This site posed a mixed chemical problem: a largely helical surface on which aromatic and aliphatic side chains lay among acids, bases and amides. A binder had to cover the greasy patches without leaving their polar neighbours buried and unpaired. The target was a DUF2533 domain-containing protein from Bacillales, possibly just one domain of it, and the binder was an antibody Fv.

Target: MSVHKDLINHAANQNKTYQVFQELDQQRENYIEEAVELCKQGLPFSTDKINEVTNRMNKINLRFVPTRKNVTIEMVREYVKSLTNQQ

Starting design: VH: QVQLQESGPGLVKPSETLSLTCTVSGGLFMFHYWSWVRQPPGKGLEWIGYIDYYNTSDYNPSLKSRLTISVDMSKSQFSLTLSSATAADTAVYYCARGLGVSTNIAFGYWGQGTLVTVSS VL: DIVMTQSPLSLPVTPGEPASISCRSSQSLLQMPYLTLLAWYLQKPGQSPQLLIYLFSNRASGVPDRFSGSGSGTDFTLKISRVEAEDVGVYYCMQGLQSPDTFGQGTRLEIK

Computed backbone of the complex, before any changes:
């Protein structure tokens, strides 16, 4: 009984942990795309939503996944500037 | 849809430096980790290393002493150099991106690959 | 380095029949908290590798459900319930637990 429960718990925990991480990763990417688009248009933008998600991702204890850096306003501007310079 | 494409000389002389560039389109270049993998003809795959824009990197220890991976944000490119090339460096070179945020879980996106031959 | 050993190295299969590929790691791929860092790739003739399975049992997007992965610890299996002509190629397992990432030597699946 204990062995069966342990095996079931391991599989369920793996799937749940990765699902949460994957959802946060997609959400983070969507928020970055939103900030980049606003920046391209010269509109006000914030990185607060990006960094709330980043902090939640970094609290998930996946030893071999590098922690994600917070995204700053300057990073978004630097990236958008780099896209413009490629034209 | 992110796309990756390798480019560089197909022939390198022994003892010279092997250089390749991967051009990335359709993605958030600044915000991902970018990897190189190679495959000697008729053999298996070998992980080379990864880098991000802020020079966070990890290199295969077997190549580390000769290897540099670098980024060029203005061109959405990352590059590979291997100094002191030998015939053992002959391979198809792939650039790749991890599935999501981790390069060590799985590579979800691959370039088409480019053959580099090290020969006199 | 974690050594990944595949068997068989060559796998001739009749279309419509099942196929099974084994991969063994030199040490456990279980990452606490309960992630098993094993992936499967298919390299079709003349193509780049494509991801089939990650975290030993999760199918990548667009991969048909005839592909399944299973295993535990050090022993992993990729199964194809009904082989189709498009499944021809070389299959690789990969571990991501410990740098450097390492691949199995490949299993060539052929239609006989």

Every structure and binding effect below was computed, and however plausible, none was measured. Binder residues carry H: or L: for the heavy or light chain, target residues have no prefix, and numbering is sequential along each chain. The starting design served as the first running best.

## Step 1: CDR-H1 and CDR-L3

Lysine in place of H:Met30, leucine in place of H:Phe31 and aspartate in place of L:Leu97 made binding far less likely, by the model. The methionine had rested on Met75, Glu78 and Tyr79, the phenylalanine on Ile32, Val71 and Tyr79, and the leucine on Phe64. The variant had no reliable pose. Charges at nonpolar contacts may have been costly, but no mutation could be singled out.

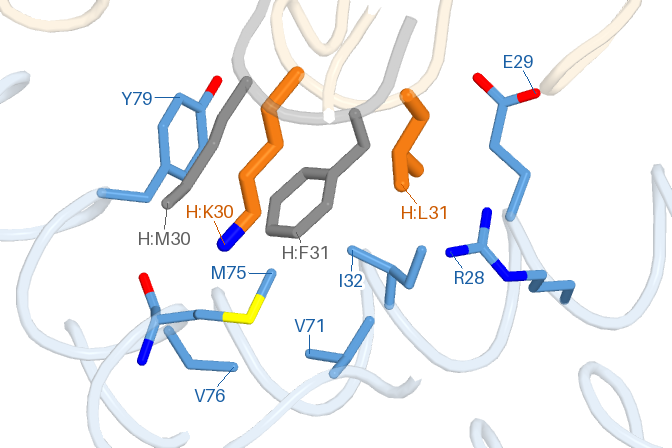
Leucine in place of H:Phe31 and lysine in place of H:Met30, laid onto the earlier pose near Ile32, Met75 and Tyr79, with old side chains gray, new ones orange and target residues blue. Only one of the repeated predictions is pictured each time, with dashes for its possible hydrogen bonds; the text goes by what most predictions agree on, which may be fewer bonds.

## Step 2: Light-chain framework

Threonine in place of L:Tyr54 left the modelled likelihood of binding about the same, and was not kept. The tyrosine had lain against Tyr18, which threonine only grazed, and L:Leu55 lost its backbone hydrogen bond to Gln14. This aromatic pairing appeared dispensable.

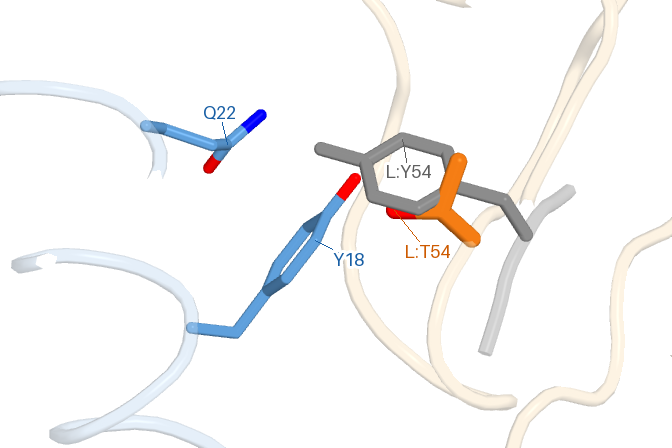
Threonine in place of L:Tyr54, with Tyr18 and Gln22.

## Step 3: CDR-H1

With leucine in place of H:Phe31 alone, the model judged the design less likely to bind. Leucine kept Ile32 and touched Glu29 but no longer reached Val71 or Tyr79. Hydrogen bonds from H:Gly27 to Tyr79 and H:His32 to Glu29 also went. The broad ring probably spanned this patch better than a branched chain could.

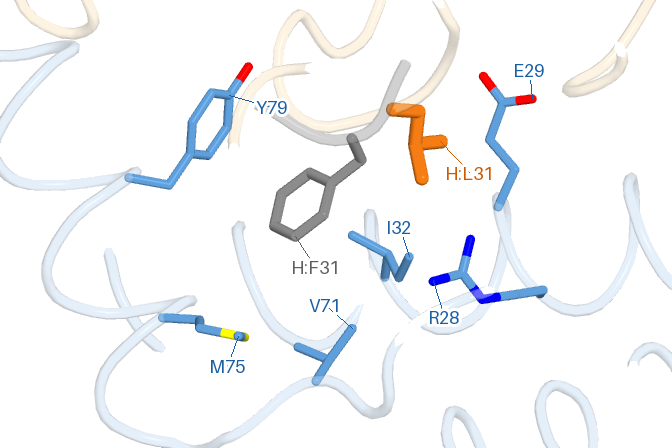
Leucine in place of H:Phe31, with Glu29, Ile32, Val71 and Tyr79.

## Step 4: CDR-H2, CDR-H3 and CDR-L1

Aspartate in place of H:Tyr50, threonine in place of H:Arg97 and serine in place of L:Leu35 gave a design predicted to be far less likely to bind. The tyrosine had brushed Pro66, the arginine had no steady target contact, and the leucine had leaned on Leu62. No dependable pose emerged. Either lost packing or disturbed loop support could have been responsible.

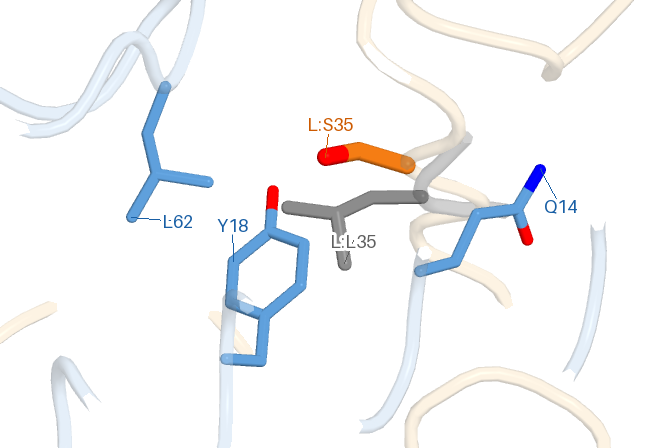
Serine in place of L:Leu35, with Gln14, Tyr18 and Leu62.

## Step 5: CDR-H2, CDR-H3 and CDR-L1

The model rated binding far less likely with asparagine in place of H:Tyr50, tryptophan in place of H:Val101 and isoleucine in place of L:Gln31. Besides the tyrosine's faint touch on Pro66, these positions had supplied glutamine packing on Arg63 and Phe64, and valine packing among Phe21, Asp25, Met57 and Arg68. The variant could not be placed confidently. Tryptophan may have overfilled that space, though it was not tested alone.

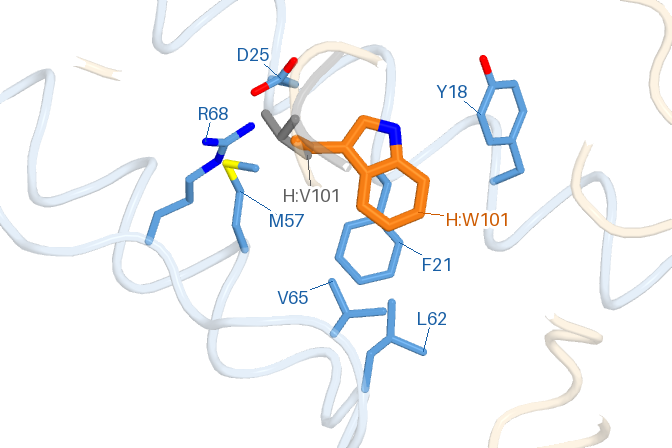
Tryptophan in place of H:Val101, with Phe21, Asp25, Met57 and Arg68.

## Step 6: CDR-H1

Tyrosine in place of H:Leu28 was predicted to make binding far less likely. Leucine had nestled among Glu29, Ile32, Glu33 and Tyr79, and the variant found no convincing pose. A longer, rigid ring probably fitted this spot poorly.

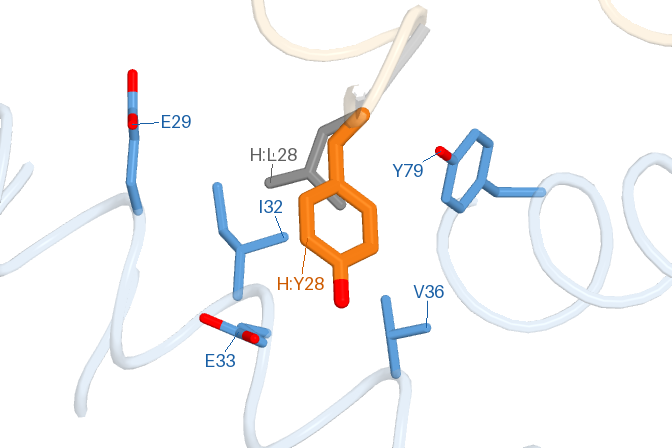
Tyrosine in place of H:Leu28, with Glu29, Ile32, Glu33 and Tyr79.

## Step 7: CDR-H2

Arginine in place of H:Tyr53 left the design far less likely to bind, by the model. Tyrosine had both packed against Glu78 and hydrogen-bonded to it. Arginine might in principle have paired with that acid, yet no trustworthy pose appeared, suggesting that the ring's shape mattered more than complementary charge.

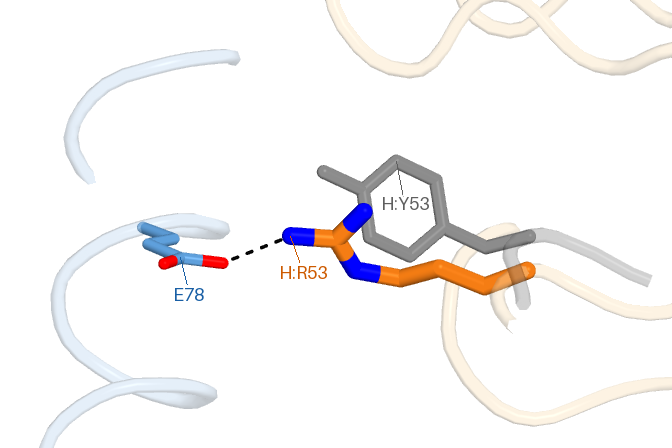
Arginine in place of H:Tyr53, with Glu78.

## Step 8: CDR-H3

Asparagine in place of H:Gly100 scarcely changed the predicted chance of binding, so the starting design remained the running best. Glycine had only skimmed Asp25 and Arg68. Asparagine hydrogen-bonded to Tyr18 and packed against Phe21, while H:His32 lost its bond to Glu29. There was room for a side chain, but gains and losses may have cancelled.

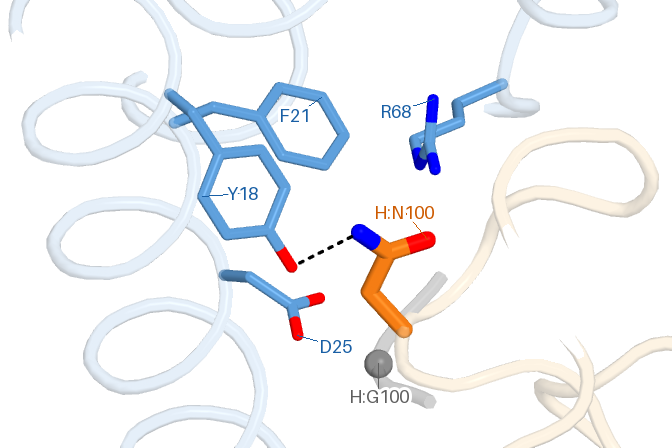
Asparagine in place of H:Gly100, with Tyr18, Phe21, Asp25 and Arg68.

## Step 9: CDR-H3 and CDR-L1

Valine in place of H:Gly100, glutamate in place of H:Ser102 and phenylalanine in place of L:Leu35 made binding more likely, by the model, and all were carried into the new running best. Valine settled against Phe21 and Asp25. Phenylalanine kept leucine's contact with Leu62 and added Gln14, Thr17, Tyr18 and Ile60. Glutamate only grazed Val65 and Arg68, whereas serine had packed on Val65. The extra nonpolar coverage plausibly outweighed lost backbone bonds to Tyr79 and Gln86 elsewhere, though the credit belonged to the set.

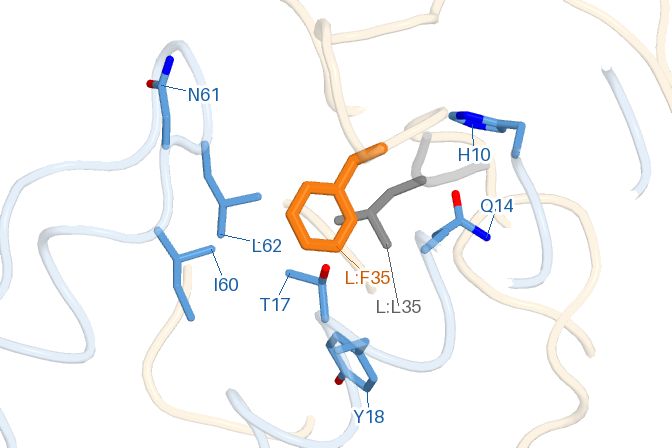
Phenylalanine in place of L:Leu35, with Gln14, Thr17, Tyr18, Ile60 and Leu62.

## Step 10: CDR-H3 and CDR-L1

Binding became far less likely in the model with tryptophan in place of H:Leu99, methionine in place of H:Thr103 and glutamine in place of L:Phe35. The leucine had brushed Tyr18, the threonine had rested on Pro66, and the phenylalanine had covered the patch between Gln14 and Leu62. No reliable pose remained. Losing that ring and crowding CDR-H3 were both possible causes.

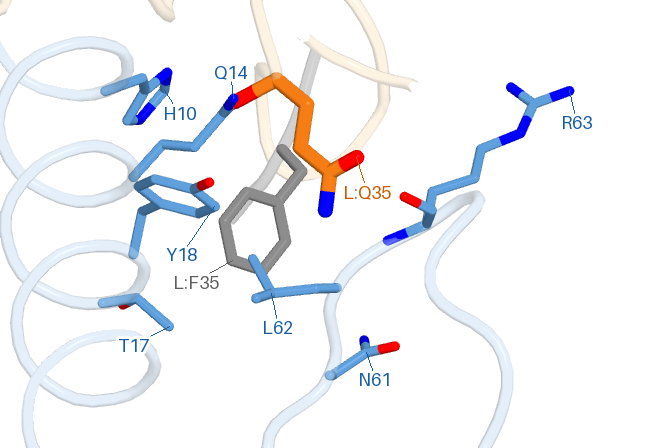
Glutamine in place of L:Phe35, with Gln14, Thr17, Tyr18 and Leu62.

## Step 11: CDR-H1, CDR-L1 and CDR-L2

With valine in place of each of H:Tyr33, L:Thr36 and L:Leu55, the design was predicted to be far less likely to bind. The tyrosine had packed on Pro66, the threonine had hydrogen-bonded to His10 and Gln14, and the leucine had met Gln14 and Tyr18. The pose became uncertain. Valine lacks threonine's hydroxyl and the reach of the other two, so any of these losses might have counted.

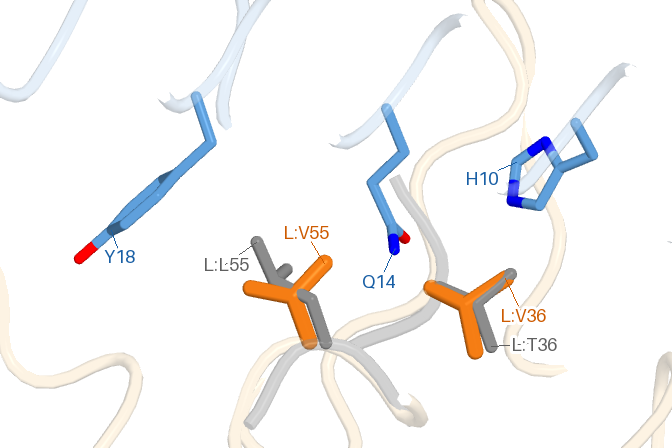
Valine in place of L:Leu55 and L:Thr36, laid onto the earlier pose near His10, Gln14 and Tyr18.

## Step 12: CDR-L1

Glycine in place of L:Tyr34 made binding far less likely, by the model. Tyrosine had lain against Thr17, while glycine hardly reached Gln14, and L:Leu30, L:Thr36 and L:Phe56 all lost contact with His10. Gains elsewhere, including a salt bridge from H:Glu102 to Arg68, did not compensate. The tyrosine probably helped hold its loop in shape, which flexible glycine would do poorly.

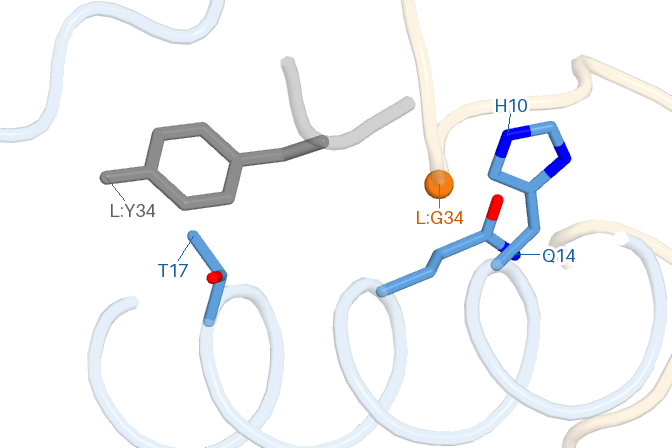
Glycine in place of L:Tyr34, with His10, Gln14 and Thr17.

## Step 13: CDR-H1, CDR-H2 and CDR-L1

Glutamine in place of H:His32, arginine in place of H:Tyr54 and glycine in place of L:Tyr34 were together far less likely to bind in the model. The original residues had bonded to Glu29, packed on Lys69 and Met75, and packed on Thr17, respectively. The variant had no credible pose. Since the glycine was already damaging alone, little could be learned about the other mutations.

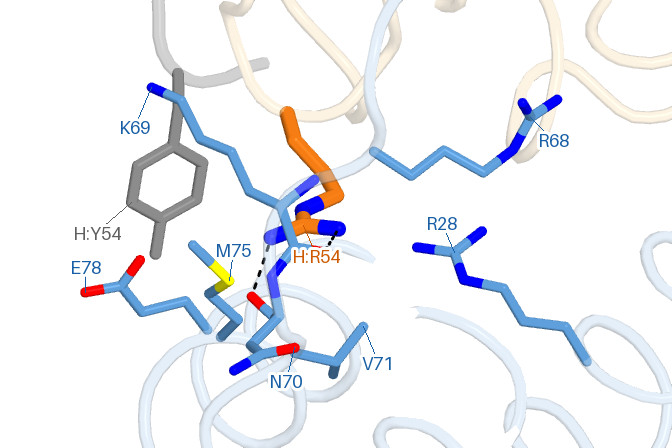
Arginine in place of H:Tyr54, with Arg68, Lys69, Met75 and Glu78.

## Step 14: CDR-H2, CDR-H3 and CDR-L3

Glycine in place of H:Thr56, isoleucine in place of H:Leu99 and glutamate in place of L:Gly96 sharply lowered the predicted likelihood of binding. A faint touch on Lys69 vanished with the threonine, isoleucine grazed Tyr18 as leucine had, and L:96 had no steady target contact either way. Nearby packing shifted modestly, but the contacts did not explain so large a drop.

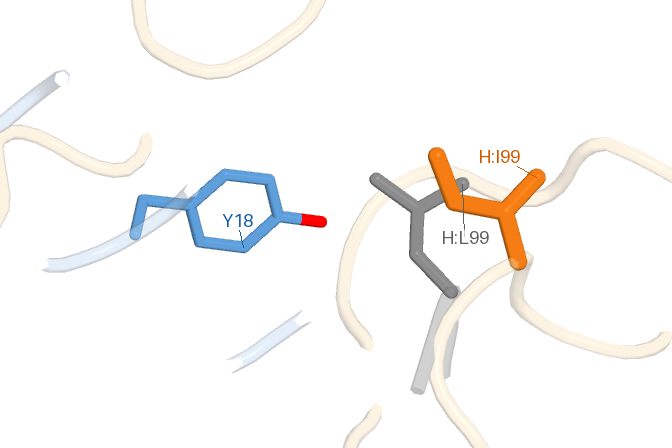
Isoleucine in place of H:Leu99, with Tyr18.

## Step 15: CDR-H3

Serine in place of H:Val101 made the design more likely to bind, by the model, and it became the running best. Valine had hydrogen-bonded to Asp25 and Arg68 through its backbone only. Serine kept those bonds and added side-chain bonds to both. A small hydroxyl, able to donate and accept, seemed well suited to this charged pair. The pose also shifted: H:Phe29 and H:Tyr53 gained packing on Tyr79, while H:Tyr33 left Pro66 and H:Tyr54 left Lys69.

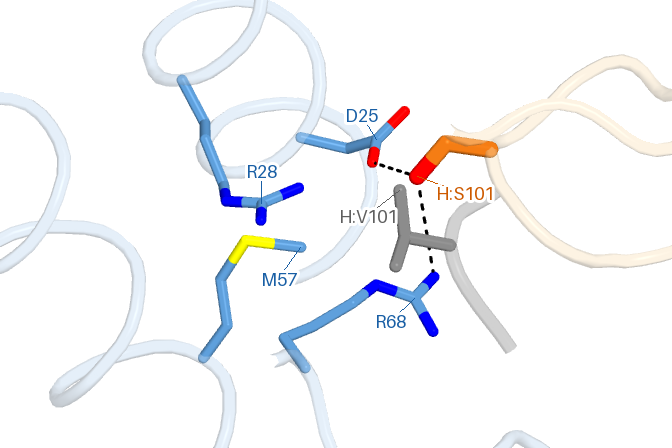
Serine in place of H:Val101, with Asp25, Arg28, Met57 and Arg68.

## Step 16: CDR-L2

With alanine in place of L:Asn58, binding was predicted to be about as likely as before, and the asparagine stayed. Its hydrogen bond and packing with Asn15 dwindled to a faint touch, while L:Phe56 gained Ala11. That bond was perhaps worth little more than the bonds to water it replaced.

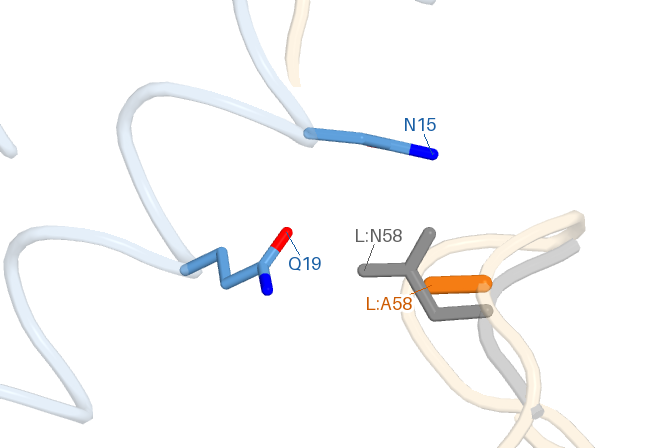
Alanine in place of L:Asn58, with Asn15 and Gln19.

## Step 17: CDR-L1, framework and CDR-L2

Valine in place of L:Tyr34, arginine in place of L:Tyr54 and asparagine in place of L:Leu55 made binding less likely, by the model. Valine met Thr17, whereas tyrosine had by then covered His10 and Gln14. Arginine preserved packing on Tyr18 and a bond to Gln22. Asparagine kept Tyr18 but traded leucine's Asn15 contacts for a bond to the Gln14 backbone. H:Phe29 and H:Tyr53 also left Tyr79. Removing the L:34 ring was a plausible contributor, given step 12, but was not isolated here.

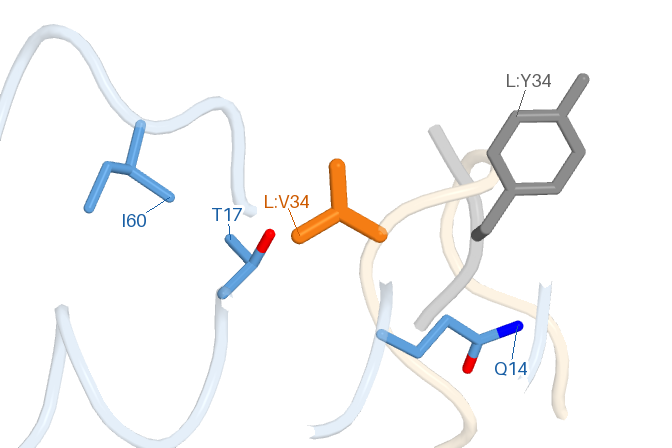
Valine in place of L:Tyr34, with the old binder laid onto the new pose near Gln14, Thr17 and Ile60.

## Step 18: CDR-L1

Serine in place of L:Met32 made no appreciable difference to the modelled chance of binding and was not adopted. Methionine had only brushed Arg63. Serine hydrogen-bonded to it, and L:Tyr34 picked up Leu7. As in step 8, a new hydrogen bond did not guarantee a gain.

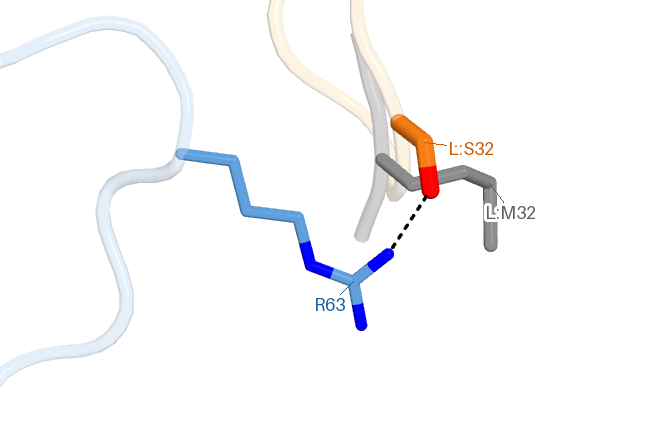
Serine in place of L:Met32, with Arg63.

## What the predictions favored

The best design overall came from step 15, carrying H:Val100, H:Ser101, H:Glu102 and L:Phe35. By the model it was far more likely to bind than the start, although confidence in its interface was only moderate.

Final design: VH: QVQLQESGPGLVKPSETLSLTCTVSGGLFMFHYWSWVRQPPGKGLEWIGYIDYYNTSDYNPSLKSRLTISVDMSKSQFSLTLSSATAADTAVYYCARGLVSETNIAFGYWGQGTLVTVSS VL: DIVMTQSPLSLPVTPGEPASISCRSSQSLLQMPYFTLLAWYLQKPGQSPQLLIYLFSNRASGVPDRFSGSGSGTDFTLKISRVEAEDVGVYYCMQGLQSPDTFGQGTRLEIK

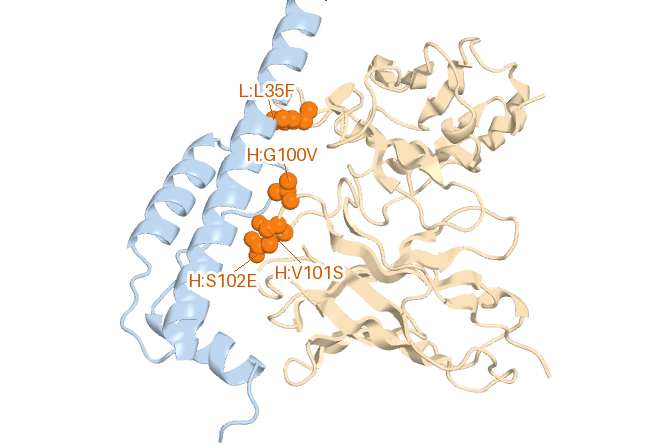
The final complex, with the target pale blue, the binder pale orange and side chains that differ from the start as orange spheres.

The predictions favored a polar centre between two packed flanks. At the centre, Asp25 and Arg68 were best served by a small hydroxyl at H:101. Beside it, H:Val100 covered Tyr18 and Phe21 and H:Glu102 formed a salt bridge with Arg68, though neither mutation was tested alone.

On one flank, the surface around Ile32, Val71 and Tyr79 favored leucine at H:28 and aromatic rings at H:31 and H:53. On the other, the best design set L:Tyr34 against His10 and Gln14, and L:Phe35 against Gln14, Leu62 and Phe64. L:32, L:54 and L:58 each tolerated a smaller side chain.

The predictions argued against tyrosine at H:28, leucine at H:31, arginine at H:53 and glycine at L:34, and against counting on a hydrogen bond or an opposite charge to make up for lost packing.